Point mutations in a minibinder against a bacterial DUF2384 domain-containing protein

Target, the DUF2384 domain-containing protein (possibly one domain of it): MTHAQAIGHANPGEALVITKAAVNAAERLGLNARMLAAVIGVSEATVSRMKRQDHLLERHSKPFELAVLFVRLFRSLDAIVGGDEAVARQWLRNVNLAFGATPLEKITSISGLTDVLAYLDARRALV

Starting binder, 90 residues: SSEEIRRILREFSAEELEVLIEAMERSFREGSYTEEKLMEAVRKVAEERGVSYEGIAGRVERLIEEMEDFNLLAIKILKTQAKRVLREKE

Predicted complex (target, then binder):
């Protein structure tokens, strides 16, 4: 099967999907606008615009890439806890000895976000 | 691995799995997620139900070792797997 590759073309659908997914993941995990802004590297004002659908994360931007990782993190954690938001929110806010901090604190840096994602991906295999 | 976890869990009788599941449910109710608190809960539930704690303690410790990092996420995973195995025995 061949297809007209969208690689190299702007795709408003991908920007919309990822922007909405990141906002939804943040809501499900109890992150406020300040926390989501810190995770994906945008201002709180930008997060407010994202929630109103007045801003889309651009496909080749750093915030878009971080949002993709954050959505993956949410989906991995959600799969492990079987949709139990209370357990997911509690885990994010409990100090984890593997990190020496809460996962919520860790995901506000690029290295921490990837570390937590790797941690969750490894545990997802146990479910 | 999930296969090893289930292999260990299949060594439990249905009654022993029910003890383990209840102990883990107590962990969530009490907010207690350490190995020591889980083993204490297992001992208490086993006594309440007439199940030998000594007969299952080593297997519970083997389950904990499979998790590497024992925390509330590990307990959630183990509870899910224990319920799955219990369903196999019903």

The site was mostly helical, with the target's hydrophobic I80, V81, V87, W91, L126 and V127 alongside its polar or charged D84, Q90, Y119 and R123. The binder met it mainly with helix 5 and the loop before it, with further contacts from helix 1, F28 in helix 2 and Y33 in another loop. Every structure and every effect on binding described here was computed, not measured. Each mutant was built on the baseline, meaning the best design so far, and compared with it. Mutated positions always refer to the binder.

Mutant 1. With D to E at position 69 and T to V at position 80, binding was predicted to fall sharply. In the loop, E69 kept the salt bridge to target R123 but exchanged packing against target Y119 for a hydrogen bond. Position 80, in helix 5, made no lasting contact either way, so the loop change was the likelier cause.

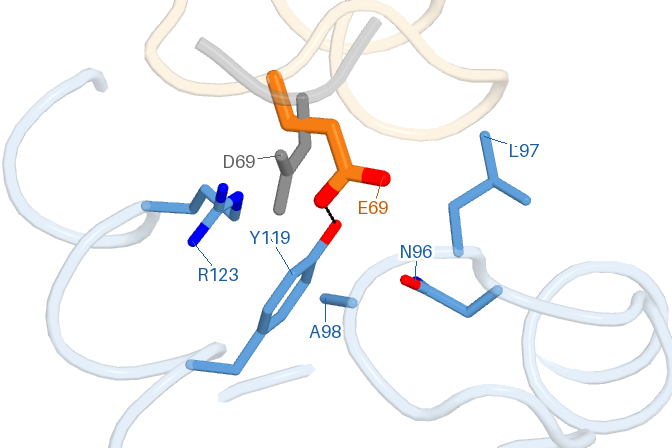
D to E at position 69 near target Y119 and R123, with the old side chain gray, the new one orange and target residues blue. Only one of the repeated predictions is pictured each time, with dashes for its possible hydrogen bonds; the text counts only contacts that most of the models share.

Mutant 2. E to K at position 18, Y to F at position 33 and K to R at position 89 amounted to a non-event for predicted binding. Without its hydroxyl, residue 33 lost the hydrogen bond to target Q90 and only grazed it. The two helical positions stayed clear of the target, and none of the mutations was kept.

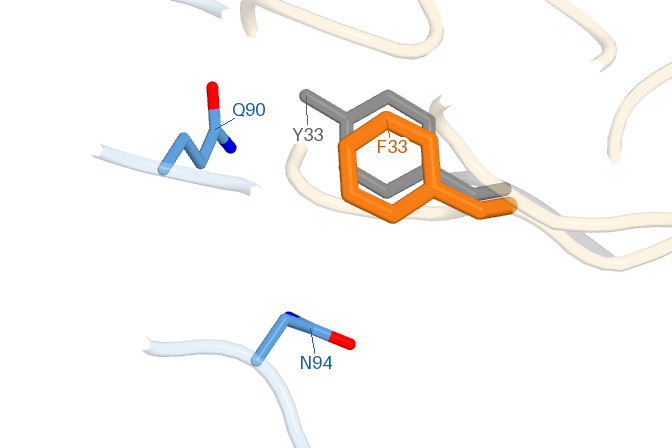
Y to F at position 33, with target Q90 and N94.

Mutant 3. Checked in silico, M to Y at position 67 with R to F at position 84 looked like a major downgrade. Loop residue 67 still lay against target L126, while residue 84 in helix 5 lost only a faint touch on target V127. The contacts did not explain so large a drop.

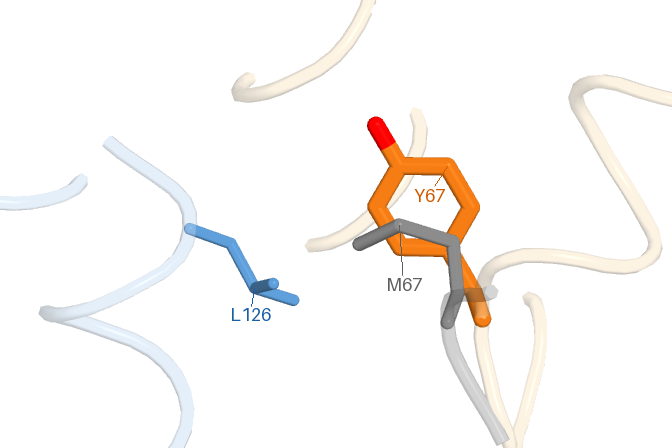
M to Y at position 67, with target L126.

Mutant 4. When Y to L at position 33 and L to M at position 73 were applied, modelled binding dropped steeply. L33 could not hydrogen-bond to target Q90. In helix 5, M73 kept target I80 and W91 and also reached L120 and R123, but binder L72 came off W91. The methionine may have disturbed its neighbour, though neither mutation was tested alone.

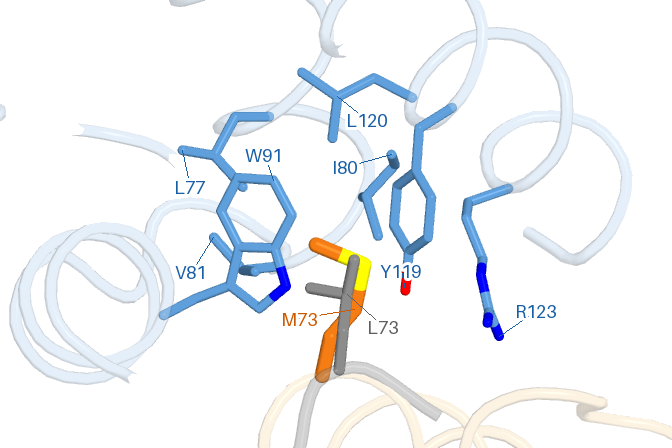
L to M at position 73, with target I80, W91, L120 and R123.

Mutant 5. L to A at position 72 with I to M at position 77 was a heavy loss for predicted binding. In helix 5, L72 had rested on target Q90 and W91, and I77 on target I80, L126 and V127. The mutant could not be placed reliably, so a loss of hydrophobic fit was only a guess.

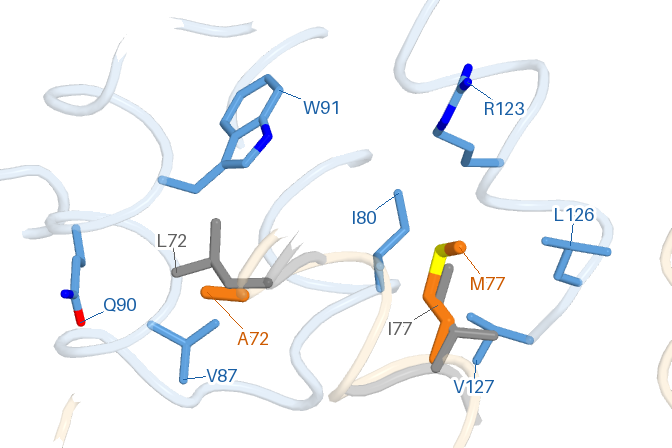
L to A at position 72 and I to M at position 77, with target I80, W91 and L126.

Mutant 6. In silico, N to M at position 71 with L to Q at position 72 looked like a severe downgrade. The pair removed the loop amide that hydrogen-bonded to target Y119 and made the partner of target W91 polar. Either could have hurt, but the pose was too uncertain to show new contacts.

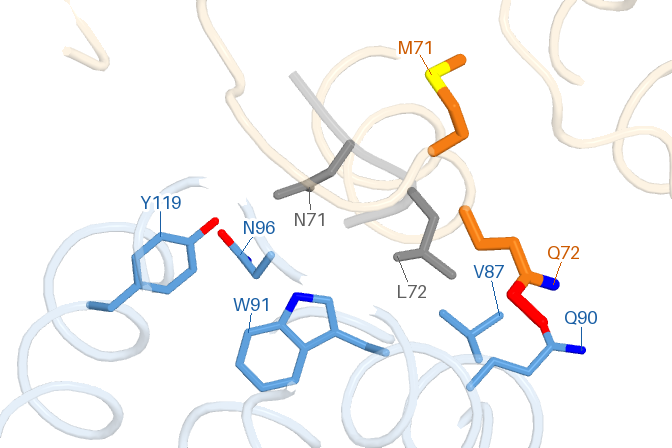
N to M at position 71 and L to Q at position 72, with target Q90, W91 and Y119.

Mutant 7. With S to M at position 1, E to P at position 68 and D to E at position 69, binding was expected to go far down. M1 and P68 both packed against target L126, but the loop lost both salt bridges to target R123, and E69 hydrogen-bonded to target Y119 instead of packing there. Binder M67 and Q81 also let go of L126. The new packing apparently could not repay these losses.

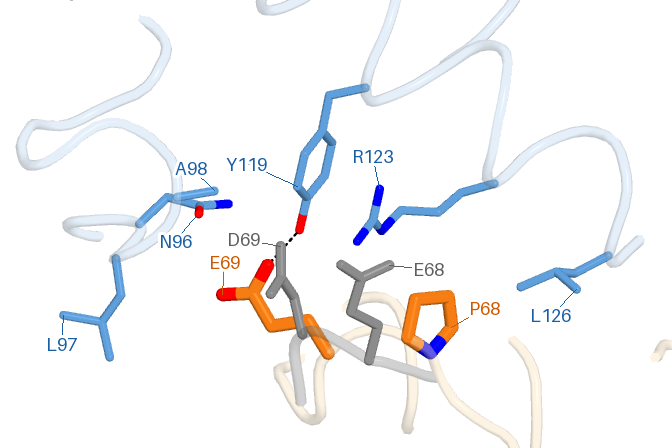
E to P at position 68 and D to E at position 69, with target Y119, R123 and L126.

Mutant 8. D to E at position 69, on its own, was a loss for computed binding. Glutamate hydrogen-bonded to target Y119 and the backbone of target L97, but gave up aspartate's packing on Y119 and its salt bridge to target R123. Since the charge was unchanged, the extra methylene probably made the side chain too long for this spot.

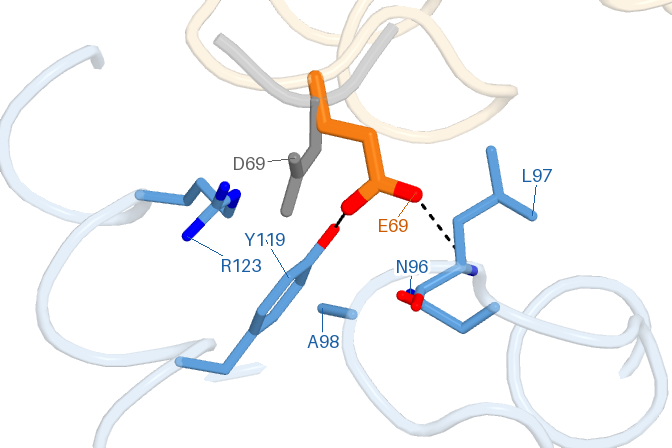
D to E at position 69, with target L97, Y119 and R123.

Mutant 9. Once modelled, S to Y at position 2 looked like a downgrade. From helix 1, the ring reached target V127 as well as L126, but binder M67, I77 and Q81 all lost their hold on L126. The bulkier residue seemed to crowd them away from the target's C-terminal end.

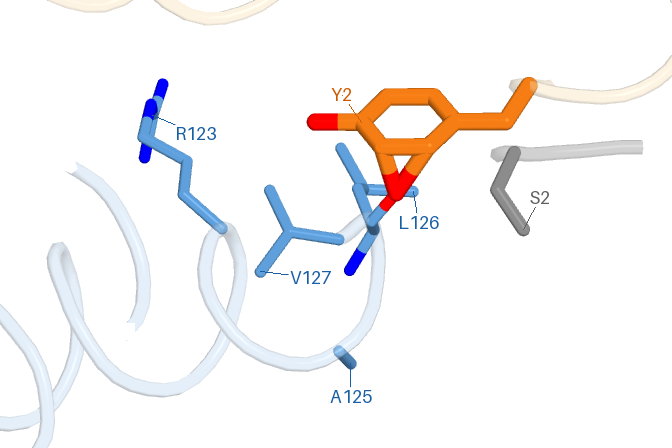
S to Y at position 2, with target L126 and V127.

Mutant 10. When M to R at position 67 was applied, predicted binding fell a long way. Arginine only brushed target L126, where methionine had packed, and binder S2 lost its packing there too. A long, positively charged side chain was probably ill suited beside that leucine and the target's own R123.

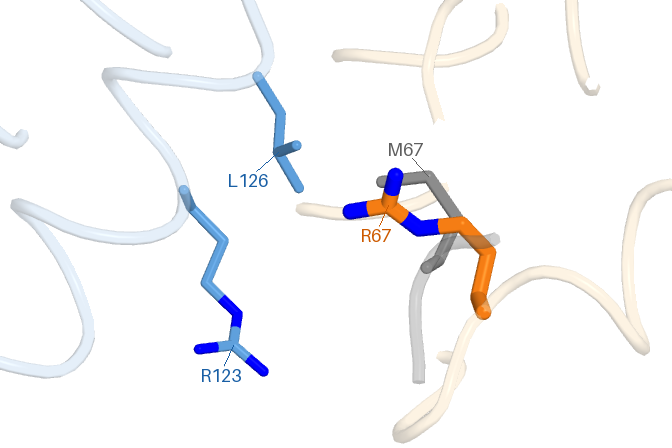
M to R at position 67, with target R123 and L126.

Mutant 11. F to Y at position 28 with K to N at position 76 counted as a loss for modelled binding. Y28 stayed on target V87 and added a hydrogen bond to target D84. In helix 5, N76 gave up lysine's salt bridge to D84 and its packing on target V81. A polar amide may have been a poor match for the hydrophobic target residues it skimmed, I80, V81 and V87, though its effect was not isolated.

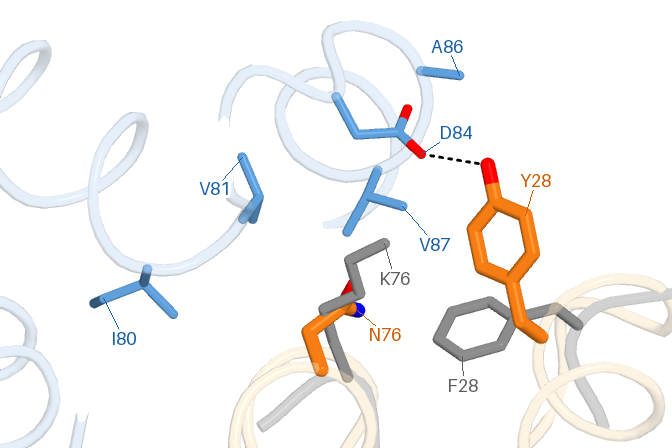
F to Y at position 28 and K to N at position 76, with target V81, D84 and V87.

Mutant 12. Checked computationally, S to L at position 1 with L to V at position 72 looked like a downgrade. L1 gained packing on target L126, while binder Q81 lost its hydrogen bond to that residue's backbone. V72 held target W91 but not Q90, suggesting that valine was too short to cover both.

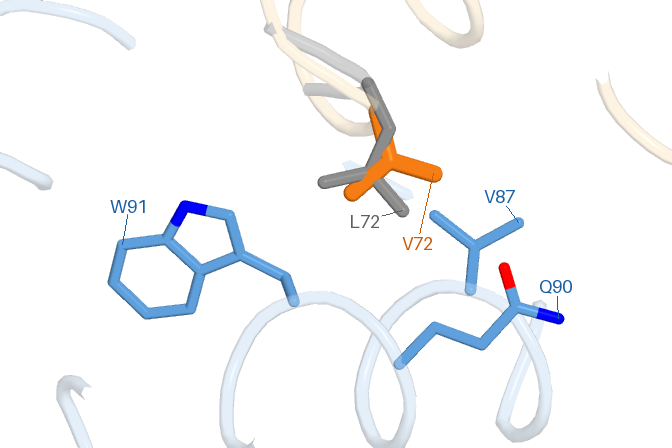
L to V at position 72, with target V87, Q90 and W91.

Mutant 13. With S to W at position 2 and N to L at position 71, binding was predicted to drop greatly. No dependable pose emerged. Added bulk where serine had met target L126, or removal of the amide that bonded to target Y119, could have been responsible.

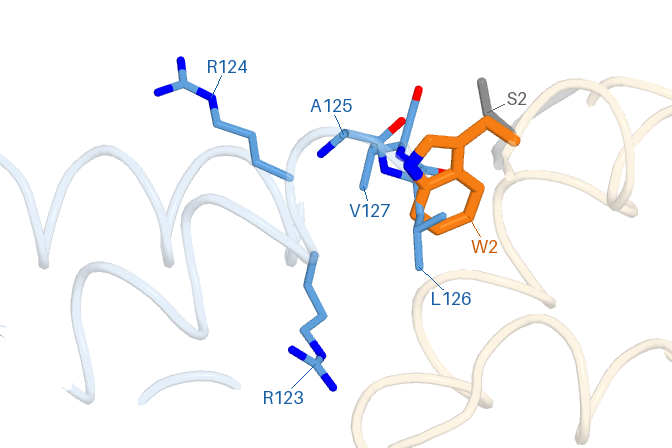
S to W at position 2, laid onto the earlier design's pose, with target L126 and V127.

Mutant 14. M to V at position 67, K to R at position 79 and Q to N at position 81 were together a gain for predicted binding. V67 only lightly touched target R123 and L126, R79 in helix 5 had no stable partner, and N81 preserved the hydrogen bond to the backbone of target L126. Binder R84 gained a hydrogen bond to the backbone of target V127, while binder I77 lost its packing on that residue. The shorter side chains may have let the target's end settle differently, but no single mutation could be credited. All three entered the baseline.

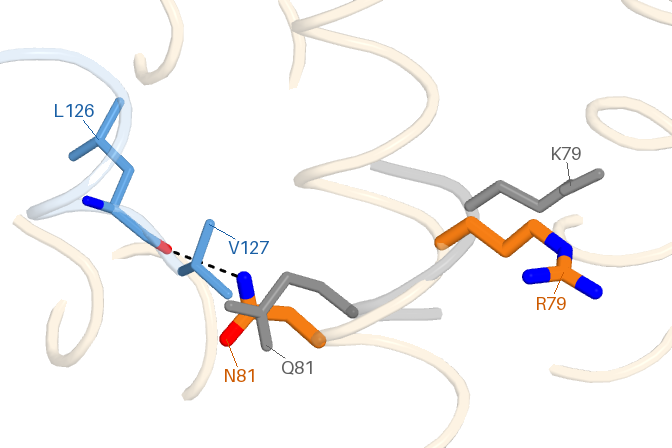
K to R at position 79 and Q to N at position 81, with target L126 and V127.

Mutant 15. In silico, F to L at position 28 with D to E at position 69 looked like a large downgrade. L28 no longer reached target V87. E69 kept the hydrogen bond that D69 made to target Y119 in this baseline but again lost the packing, consistent with glutamate being too long.

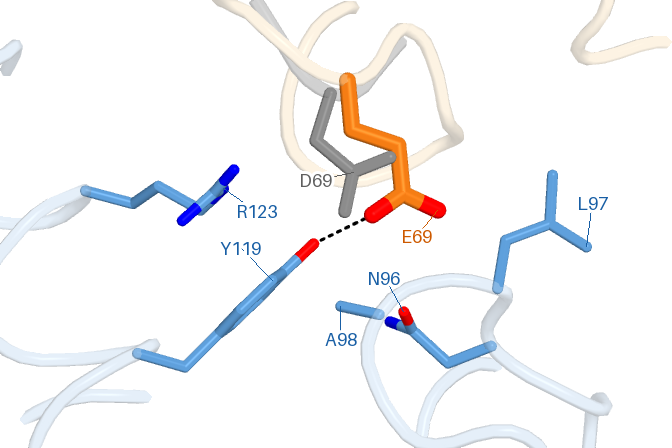
D to E at position 69, with target Y119 and R123.

Mutant 16. When E to L at position 66 and L to M at position 72 were applied, computed binding went up. L66, in helix 4, made a glancing contact with target L126. M72 covered target V87, Q90 and W91, as leucine had in the baseline, and binder Y33 lost its contacts with Q90. These changes did not clearly explain the gain, although flexible methionine may have fitted the patch better. Both mutations were carried forward.

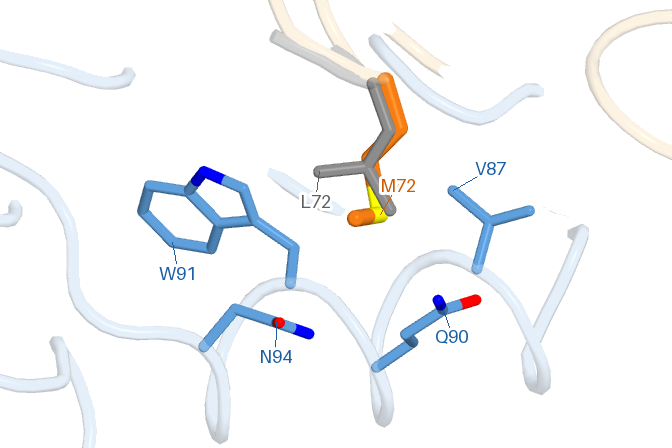
L to M at position 72, with target V87, Q90 and W91.

Mutant 17. M to D at position 72 was a loss for predicted binding. Aspartate retained target V87 but left Q90 and W91. A short, charged side chain was presumably unable to cover the tryptophan ring as methionine had.

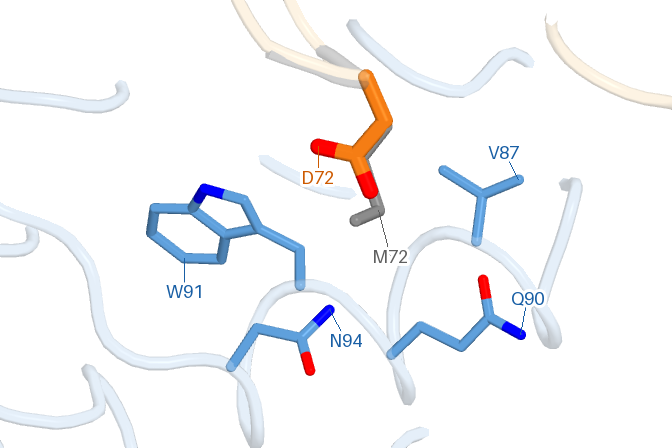
M to D at position 72, with target V87, Q90 and W91.

Mutant 18. Once modelled, K to A at position 76 looked like an upgrade. Lysine had lain along target V81, D84 and V87 and formed a salt bridge with D84, whereas alanine sat against target I80 and V81. Binder S2 picked up target V127, and binder Y33 regained its hydrogen bond to target Q90. Against that, binder E25 came near the like-charged target D84, binder D69 lost its hydrogen bond to target Y119, and binder M72 and L73 left target V87 and L77, respectively. A small nonpolar residue may have seated helix 5 well enough to outweigh these costs. The mutation joined the baseline.

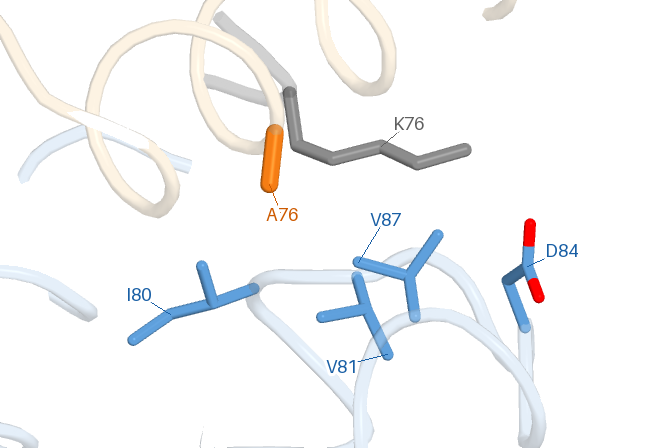
K to A at position 76, with target I80, V81 and D84.

Mutant 19. With F to L at position 28, Y to Q at position 33 and T to V at position 80, binding was expected to go down. L28 still met target V87, but Q33 lost the hydrogen bond to target Q90 and just grazed N94. In this baseline T80 hydrogen-bonded to the backbone of target I80 and G82; valine, with no hydroxyl, kept only the packing on target V127. Binder S2, M72 and L73 also lost some packing. The missing hydrogen bonds were a plausible cause, though the mutations were not separated.

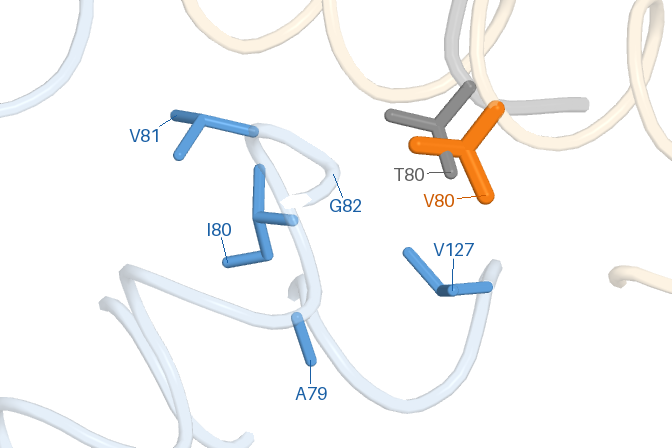
T to V at position 80, with target I80, G82 and V127.

The best design overall was mutant 18: SSEEIRRILREFSAEELEVLIEAMERSFREGSYTEEKLMEAVRKVAEERGVSYEGIAGRVERLIELVEDFNMLAIAILRTNAKRVLREKE

It carried E to L at position 66, M to V at position 67, L to M at position 72, K to A at position 76, K to R at position 79 and Q to N at position 81. It was predicted to bind far better than the starting binder, with a confidently modelled interface. In that structure, binder R79 formed a salt bridge with target D84 and a hydrogen bond to the backbone of target V81, and binder R6 bonded to the backbone of target V127.

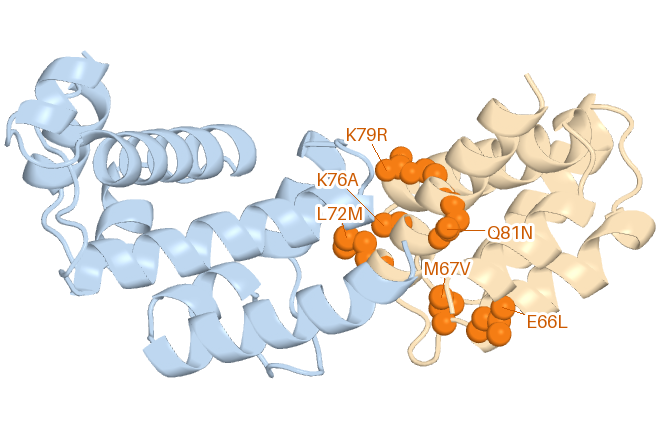
The whole final complex, with the target pale blue, the binder pale orange and side chains that differ from the start as orange spheres.

The predictions favored a hydrophobic face on binder helix 5, with each side chain sized to its place. Position 72 did best with a long nonpolar residue, methionine or leucine, over target Q90 and W91, and position 76 with a small alanine against target I80 and V81. Binder L73 lay on target I80 and W91, binder I77 on target L126 and V127, and binder F28 extended the surface to target V87.

Around that face, the predictions favored polar partners: the short acid D69 for target R123, N71 for target Y119, R79 for target D84, and T80 and N81 for the target's backbone. Of these, only position 69 was tested alone. The hydrogen bond from binder Y33 appeared dispensable. The predictions went against glutamate at position 69, short or polar residues at 72, large aromatics at 2, and arginine or possibly tyrosine at 67. They also gave little reward to new contacts with target L126 and V127 in the mutants where a larger residue at position 1 or 2 came with the loss of existing ones.